Client: How can a helical minibinder grip exposed beta strands that mix greasy side chains with polar groups? My target is holo-[acyl-carrier-protein] synthase from an unclassified Parcubacteria group organism.

Target: MKSIGIDIVEVKRFRNVPYKKGSVFYSKIFSDAEIKYCLSKDDPYPHFAARFAAKEAVLKCLKSTIYKIKEVEILNDKKGVPFVRLHGRKSLVVSRFLISLSHTKDQAAAIAFLQ

Starting binder: DNDEIKKNAVEFILSLLDGMGAEEFLSAFGLDIKKISLEEIELFKKVILKLLRQNNVSESVIKKAESRLDEIRREVKAAQ

Structure prediction before any mutation:
């Protein structure tokens, strides 16, 4: 069954809680790989917000409350195309998601499609 | 496989753009035409167009999708 989700997030939710190593706030939301990716950017906060929006969009597609937000990973391939990895899920489930995310200085948005 | 999923996603998104007015379209995504800001709708437009481009949709189809999204933006403005 096809499912689609979208989420829009204000960047200030993350900018107002600046990242520090060992942050409980960030470690509850993002995997180490996601944190490393976002910190590699000149301004990491729009990227944190965009990944948060993408995770929320994916969760909307799943209709399940058993997944924690951290268990939905938003990663990039070599071409910079985003993809989804669910912790403990087979690659078939991962391949069934198509996602896109973008941001401005102040807002981030993401869309997720599940076949 | 991945190619079929991409085609299905693109087709579904394009069908929503063609088949609905702005209120119905936004409602399909859980968005309220009276509450969404113009900045939010512009970002939503960018995300949809980026999805299409990342999935090998032709520029003529992207141009039509962009035109439809611009119509939706105008309807949002008129509704507020």
């Amino acid at each position: 069954m096809k499912s689609i989700g979208i989420d829009i997030v204000e960047v200030k939710r993350f900018r107002n809680v600046p990242y520090k190593k060992g942050s409980v706030f960030y470690s509850k939301i993002f995997s180490d790989a996601e944190i490393k990716y976002c910190l590699s950017k000149d301004d990491p906060y729009p990227h944190f917000a965009a990944r948060f929006a993408a995770k929320e969009a994916v969760l909307k597609c799943l209709k399940s409350t058993i997944y924690k937000i951290k268990e939905v990973e938003i990663l990039n391939d070599k071409k910079g195309v985003p993809f989804v990895r669910l912790h403990g899920r087979k690659s078939l489930v991962v391949s069934r998601f198509l996602i896109s995310l973008s941001h401005t200085k102040d807002q981030a948005a993401a869309i997720a499609f599940l076949q | 496989d991945n190619d079929e999923i991409k085609k299905n996603a693109v087709e579904f998104i394009l069908s929503l753009l063609d088949g609905m007015g702005a209120e119905e379209f936004l409602s399909a995504f859980g968005l309220d035409i009276k509450k969404i800001s113009l900045e939010e709708i512009e970002l939503f437009k960018k995300v949809i167009l980026k999805l299409l481009r990342q999935n090998n949709v032709s520029e003529s189809v992207i141009k039509k999708a962009e035109s439809r999204l611009d119509e939706i933006r105008r309807e949002v403005k008129a509704a507020q």

Consultant: It has to cover nonpolar surface without depriving polar groups of partners. All structures and binding outcomes here are computed, not measured. Each variant is compared with the reference, the best binder so far.

Client: Would Gln54Asn be a step backward?

Consultant: No, a predicted step forward, and it becomes the reference. In binder helix 3, Gln54 grazes target Pro82, Ile99 and Ser100, while asparagine makes no lasting contact. Helix 1 gains contacts, but the cause is unclear.

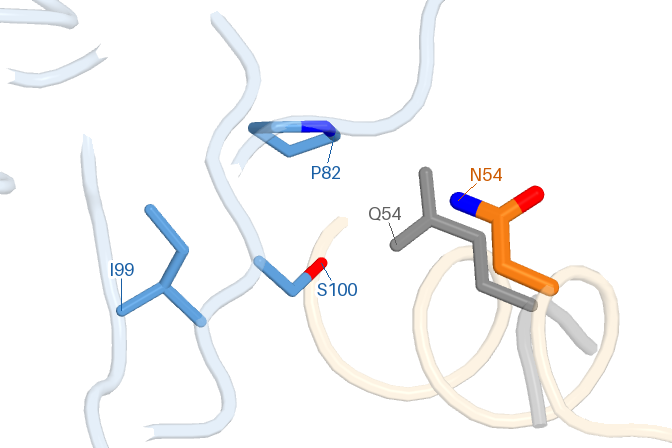
Gln54Asn near target Pro82, Ile99 and Ser100, with the old side chain gray, the new orange and target residues blue. Dashes in these pictures mark polar contacts in a single prediction; the description keeps to bonds found in a majority of the models.

Client: True or false: Ser60Glu strengthens binding.

Consultant: False; predicted binding weakens. Neither residue at this helix 4 position holds the target, so direct contacts don't explain it.

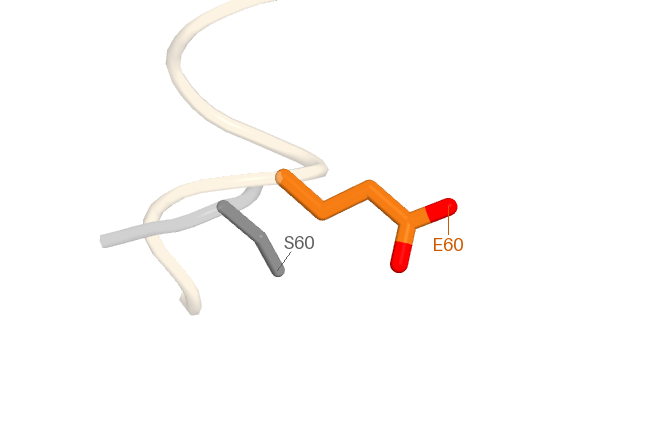
Ser60Glu, with no target residue close enough to draw.

Client: What would you expect from Leu51Ile?

Consultant: Probably weaker binding. In helix 3, leucine rests against target Leu98, Ser100 and Phe113; isoleucine loses Leu98. Branching nearer the backbone seems to fit less well.

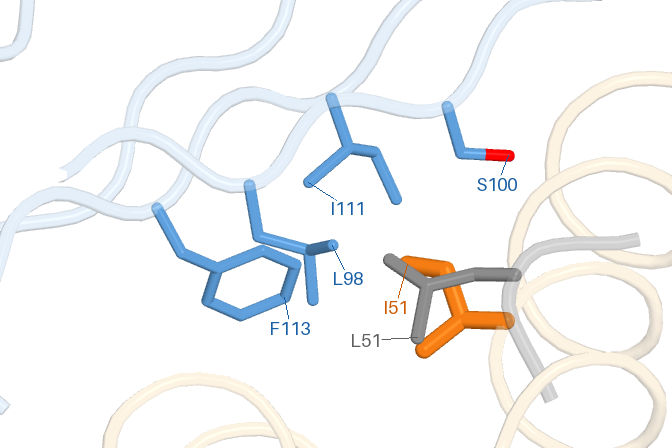
Leu51Ile beside target Leu98, Ser100, Ile111 and Phe113.

Client: How does binding shift with Glu40Lys?

Consultant: Downward, in the prediction. Both side chains meet target Ile8 from helix 3. The reversed charge may be unwelcome, though that contact doesn't show why.

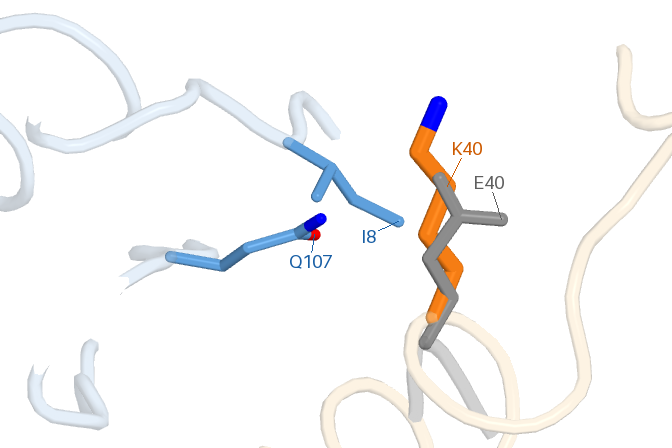
Glu40Lys beside target Ile8 and Gln107.

Client: I need something at least as good as the reference. Does Glu40Lys + Asn54Gln + Ile72Val clear that bar?

Consultant: No, it is predicted to fall short. Lys40 touches target Ile8 and Gln107, Gln54 resumes its glancing contacts, and position 72 stays off the interface. The first two mutations each go in a direction already disfavored.

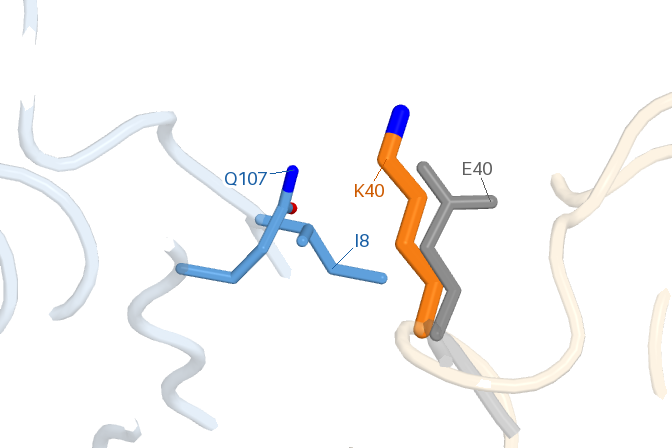
Glu40Lys beside target Ile8 and Gln107.

Client: Would Lys6Thr + Lys50Val be a setback?

Consultant: Yes, modelled binding worsens. In helix 1, Thr6 loosens the contact with target Leu98. In helix 3, valine cannot replace Lys50's hydrogen bond to the target's Leu101 backbone. Either loss could matter.

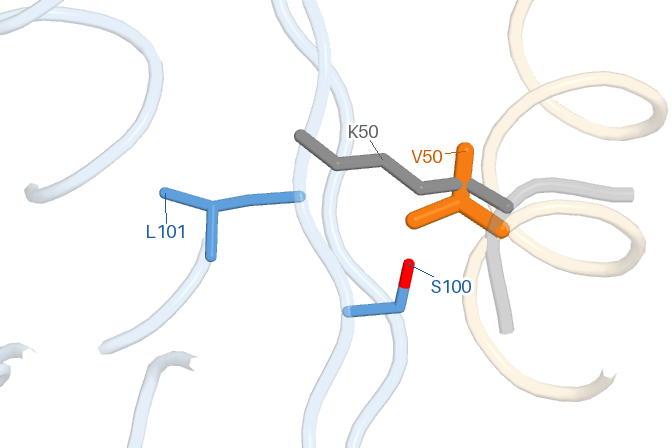
Lys50Val beside target Ser100 and Leu101.

Client: True or false: Ala9Glu improves binding.

Consultant: False; predicted binding is far weaker, with no reliable placement of the binder. Ala9 sits against target Phe113, where burying a carboxylate is probably costly.

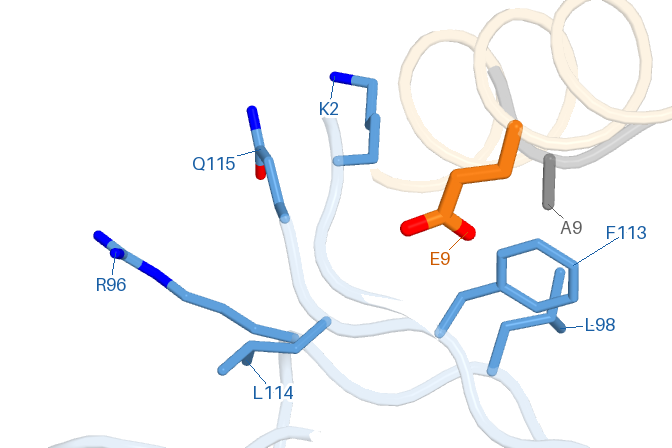
Ala9Glu near target Lys2, Arg96, Leu98 and Phe113.

Client: What should Ile5Val + Ala9Val + Phe29His do?

Consultant: Probably weaken binding. Ile5 spans target Arg96, Phe97, Leu98, Leu114 and Gln115; valine keeps only Gln115. Val9 adds target Leu98, and His29 in helix 2 trades target Ile111 for Ile6 and a backbone hydrogen bond with Lys60. The shrinkage at position 5 is a plausible but unisolated cause.

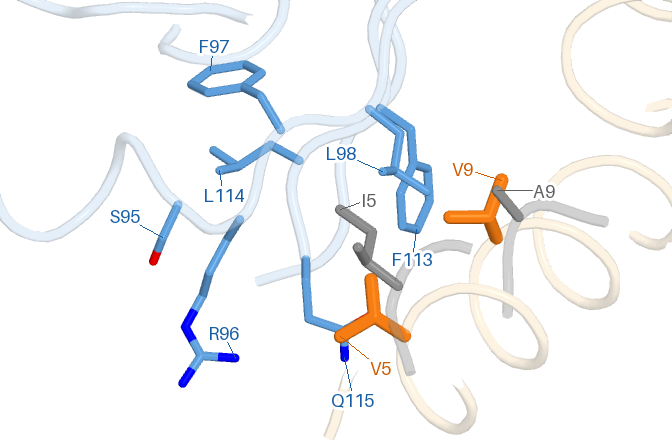
Ile5Val + Ala9Val near target Arg96, Phe97, Leu98, Phe113 and Gln115.

Client: Which way does Phe44Ile move binding?

Consultant: Upward, by prediction, so it joins Asn54 in the reference. From helix 3, phenylalanine touches only target Ile6, while isoleucine also reaches Ile8. The branched aliphatic shape seems to nest better against them.

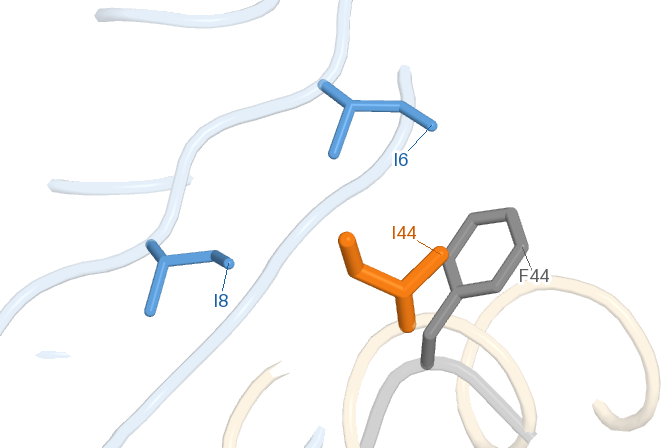
Phe44Ile beside target Ile6 and Ile8.

Client: Does Lys46Arg at least equal the reference?

Consultant: Yes, it is predicted to roughly match it, and the reference stays. Lysine has no persistent partner here; arginine hydrogen-bonds to target Ser102. That bond may merely replace one to water.

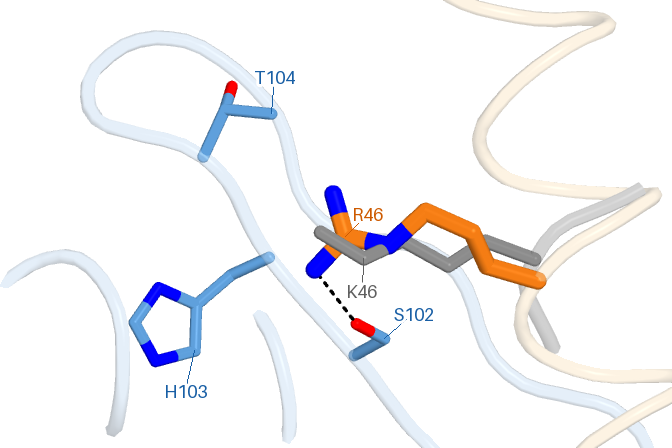
Lys46Arg near target Ser102, His103 and Thr104.

Client: Would Ala9Ile + Val47Asn be a step backward?

Consultant: Yes, a large one in the model. Ile9 adds target Leu98. Val47 in helix 3 nestles among target Leu101, Ser102, Ala109, Ala110 and Ile111; asparagine loses Ala110 and makes new hydrogen bonds. These may not repay burying an amide, though Ile9 could share the blame.

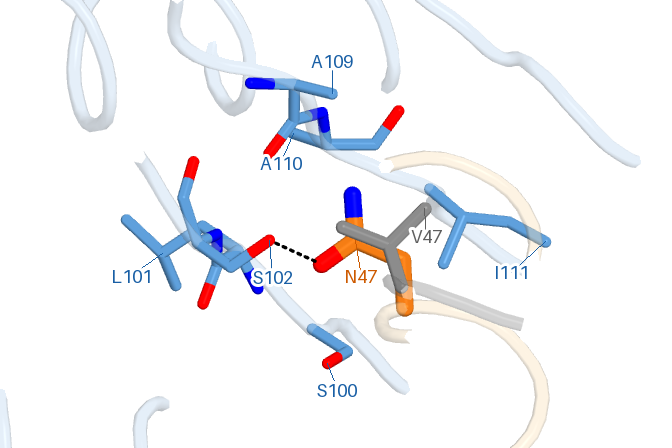
Val47Asn among target Ser100, Leu101, Ser102, Ala109, Ala110 and Ile111.

Client: True or false: Leu51Ala tightens binding.

Consultant: False; computed binding drops sharply. Leucine covers target Leu98, Ile99, Ser100 and Ile111, whereas alanine only brushes Leu98 and Ser100, probably leaving a hollow.

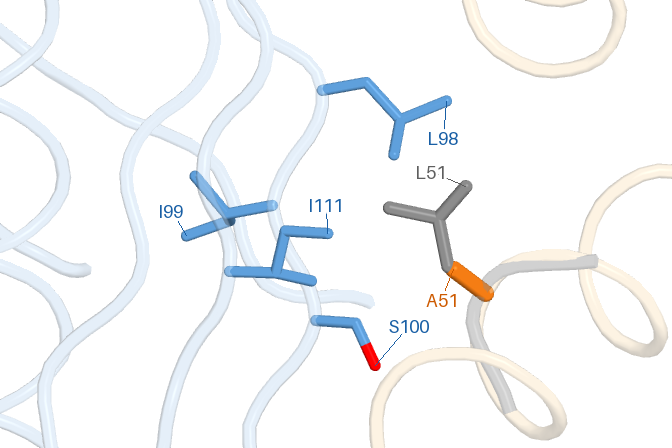
Leu51Ala beside target Leu98, Ile99, Ser100 and Ile111.

Client: What do you expect of Lys6Phe + Ile48Val?

Consultant: Probably weaker binding. Phe6 meets target Leu98 more loosely than lysine does. In helix 3, Ile48 skims target Ile6 and Ile111, and valine only Ile111. Both changes thin the packing, and their effects cannot be separated.

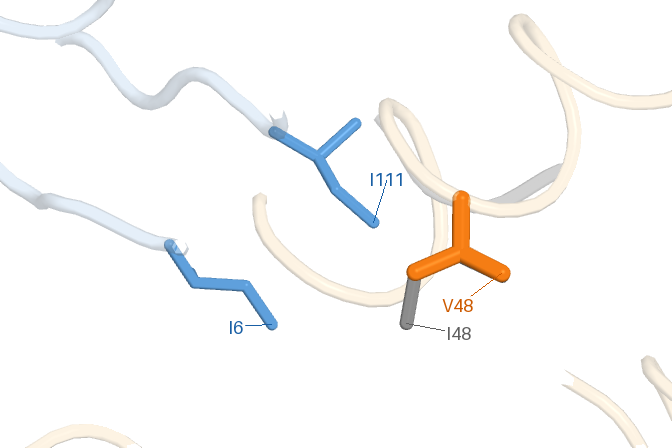
Ile48Val near target Ile6 and Ile111.

Client: How does binding respond to Phe12Asp + Asn55Phe?

Consultant: It is predicted to fall steeply. In helix 1, Phe12 lies against target Lys2, Ile4 and Phe113. Aspartate forms a salt bridge with Lys2 but gives up Ile4, while position 55 touches target Leu98 either way. The charge pair may be poor compensation for the ring, although neither mutation is isolated.

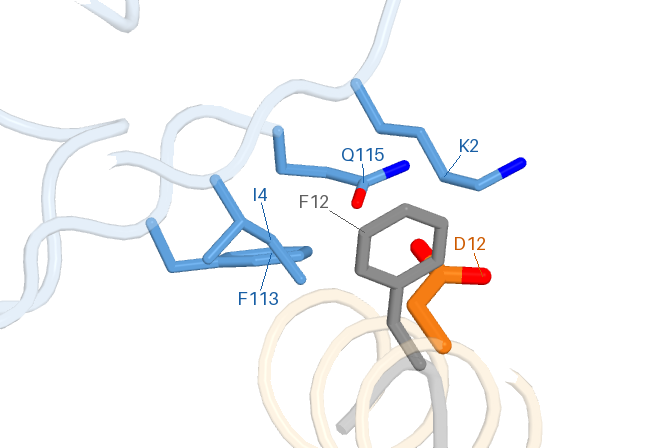
Phe12Asp beside target Lys2, Ile4, Phe113 and Gln115.

Client: Does Lys6Arg + Asn8Asp meet the reference's standard?

Consultant: Yes, it is predicted to surpass it, and both carry forward. Arg6 has only a light hold on target Leu98. Asp8 keeps asparagine's contacts with target Lys2 and Phe113 and its hydrogen bond to Gln115, and adds a salt bridge to Lys2. Gaining a charge pair while keeping those contacts may help, but Arg6 could contribute too.

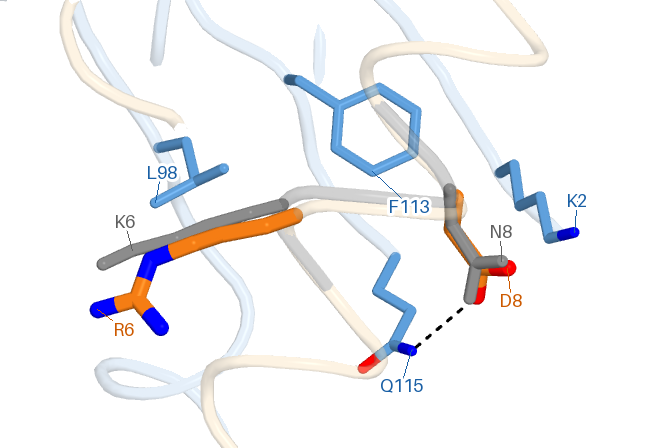
Lys6Arg + Asn8Asp near target Lys2, Leu98, Phe113 and Gln115.

Client: Would Leu51Ala be a setback in this reference?

Consultant: Yes, predicted binding again worsens greatly. Leucine's contacts with target Leu98, Ile99, Ser100 and Ile111 dwindle to faint ones with the last two. The gain in helix 1 apparently cannot offset that.

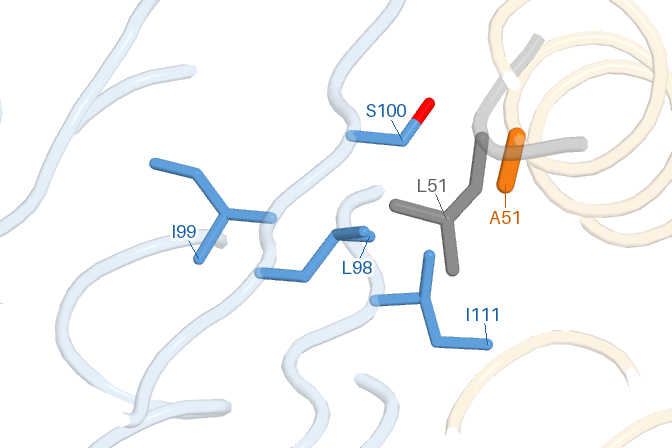
Leu51Ala beside target Leu98, Ile99, Ser100 and Ile111.

Client: True or false: Ala9Phe + Phe29Val + Glu40His strengthens binding.

Consultant: True, modelled binding improves, making this the reference. Phe9 extends alanine's contact with target Phe113 to Ile4 and Leu98. Val29 loses target Gly5, keeps Ile4 and Ile6, and forms a backbone-to-backbone hydrogen bond with Ile6. His40 keeps target Ile8 but loses the hydrogen bond to Gln107. Broader nonpolar coverage and backbone pairing are plausible reasons, but the credit cannot be divided.

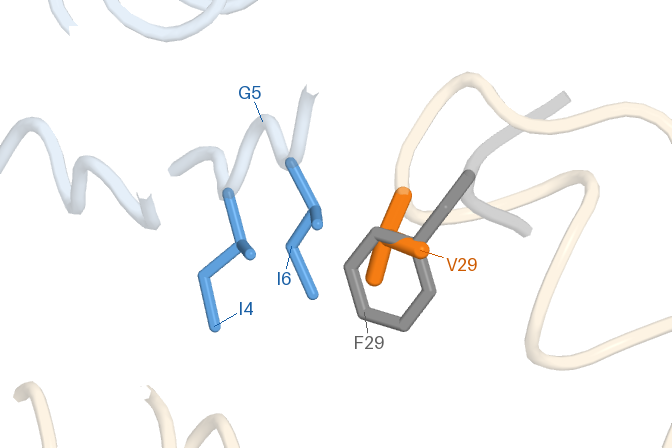
Phe29Val beside target Ile4, Gly5 and Ile6.

Client: What would Ile5Thr + His40Phe + Ile44Phe do?

Consultant: Probably weaken binding greatly. Thr5 keeps target Gln115 but loses Arg96, Phe97, Leu98 and Phe113. Phe40 touches target Ile8 as histidine does, while Phe44 loses Ile8, undoing an earlier gain. Lost packing at positions 5 and 44 likely contributes.

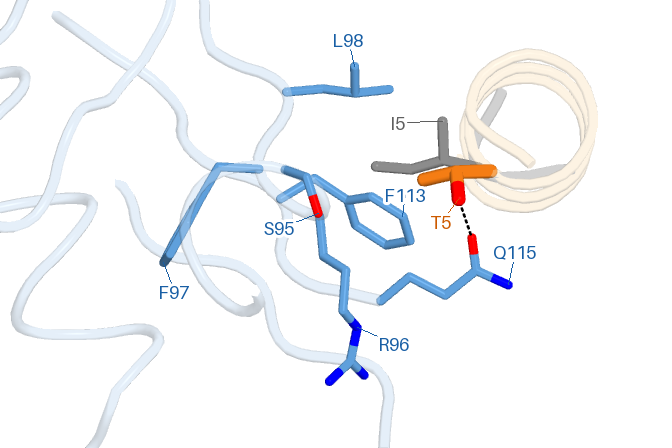
Ile5Thr near target Arg96, Phe97, Leu98, Phe113 and Gln115.

Client: Which binder is best overall?

Consultant: The one with Lys6Arg + Asn8Asp + Ala9Phe + Phe29Val + Glu40His + Phe44Ile + Gln54Asn. It is predicted to bind far better than the start, with a confidently modelled interface.

Final binder: DNDEIRKDFVEFILSLLDGMGAEEFLSAVGLDIKKISLEHIELIKKVILKLLRNNNVSESVIKKAESRLDEIRREVKAAQ

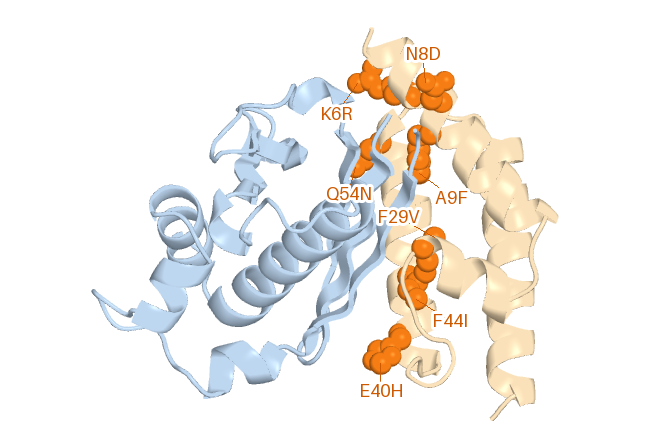
The final complex, with the target pale blue, the binder pale orange and side chains that differ from the start as orange spheres.

Client: So what does this target want?

Consultant: The predictions favor well-fitted nonpolar side chains across its strands. The clearest cases are binder Leu51, over target Leu98 and Ile111, and binder Ile44, against target Ile6 and Ile8. Combined variants also support binder Ile5, Phe9 and Phe12 around target Phe113, and binder Val47 over target Ala109 and Ile111.

Polar contacts in the favored design include binder Asp8 with target Lys2, and binder Val29 and Lys50 with the target's backbone. Position 54 does better as asparagine than glutamine.

The predictions argue against alanine or isoleucine at binder position 51, glutamate at 9 or 60, and lysine at 40. More tentatively, they disfavor shrinking Ile5 or giving up Phe12 or Val47 for a polar residue, even one that makes new bonds.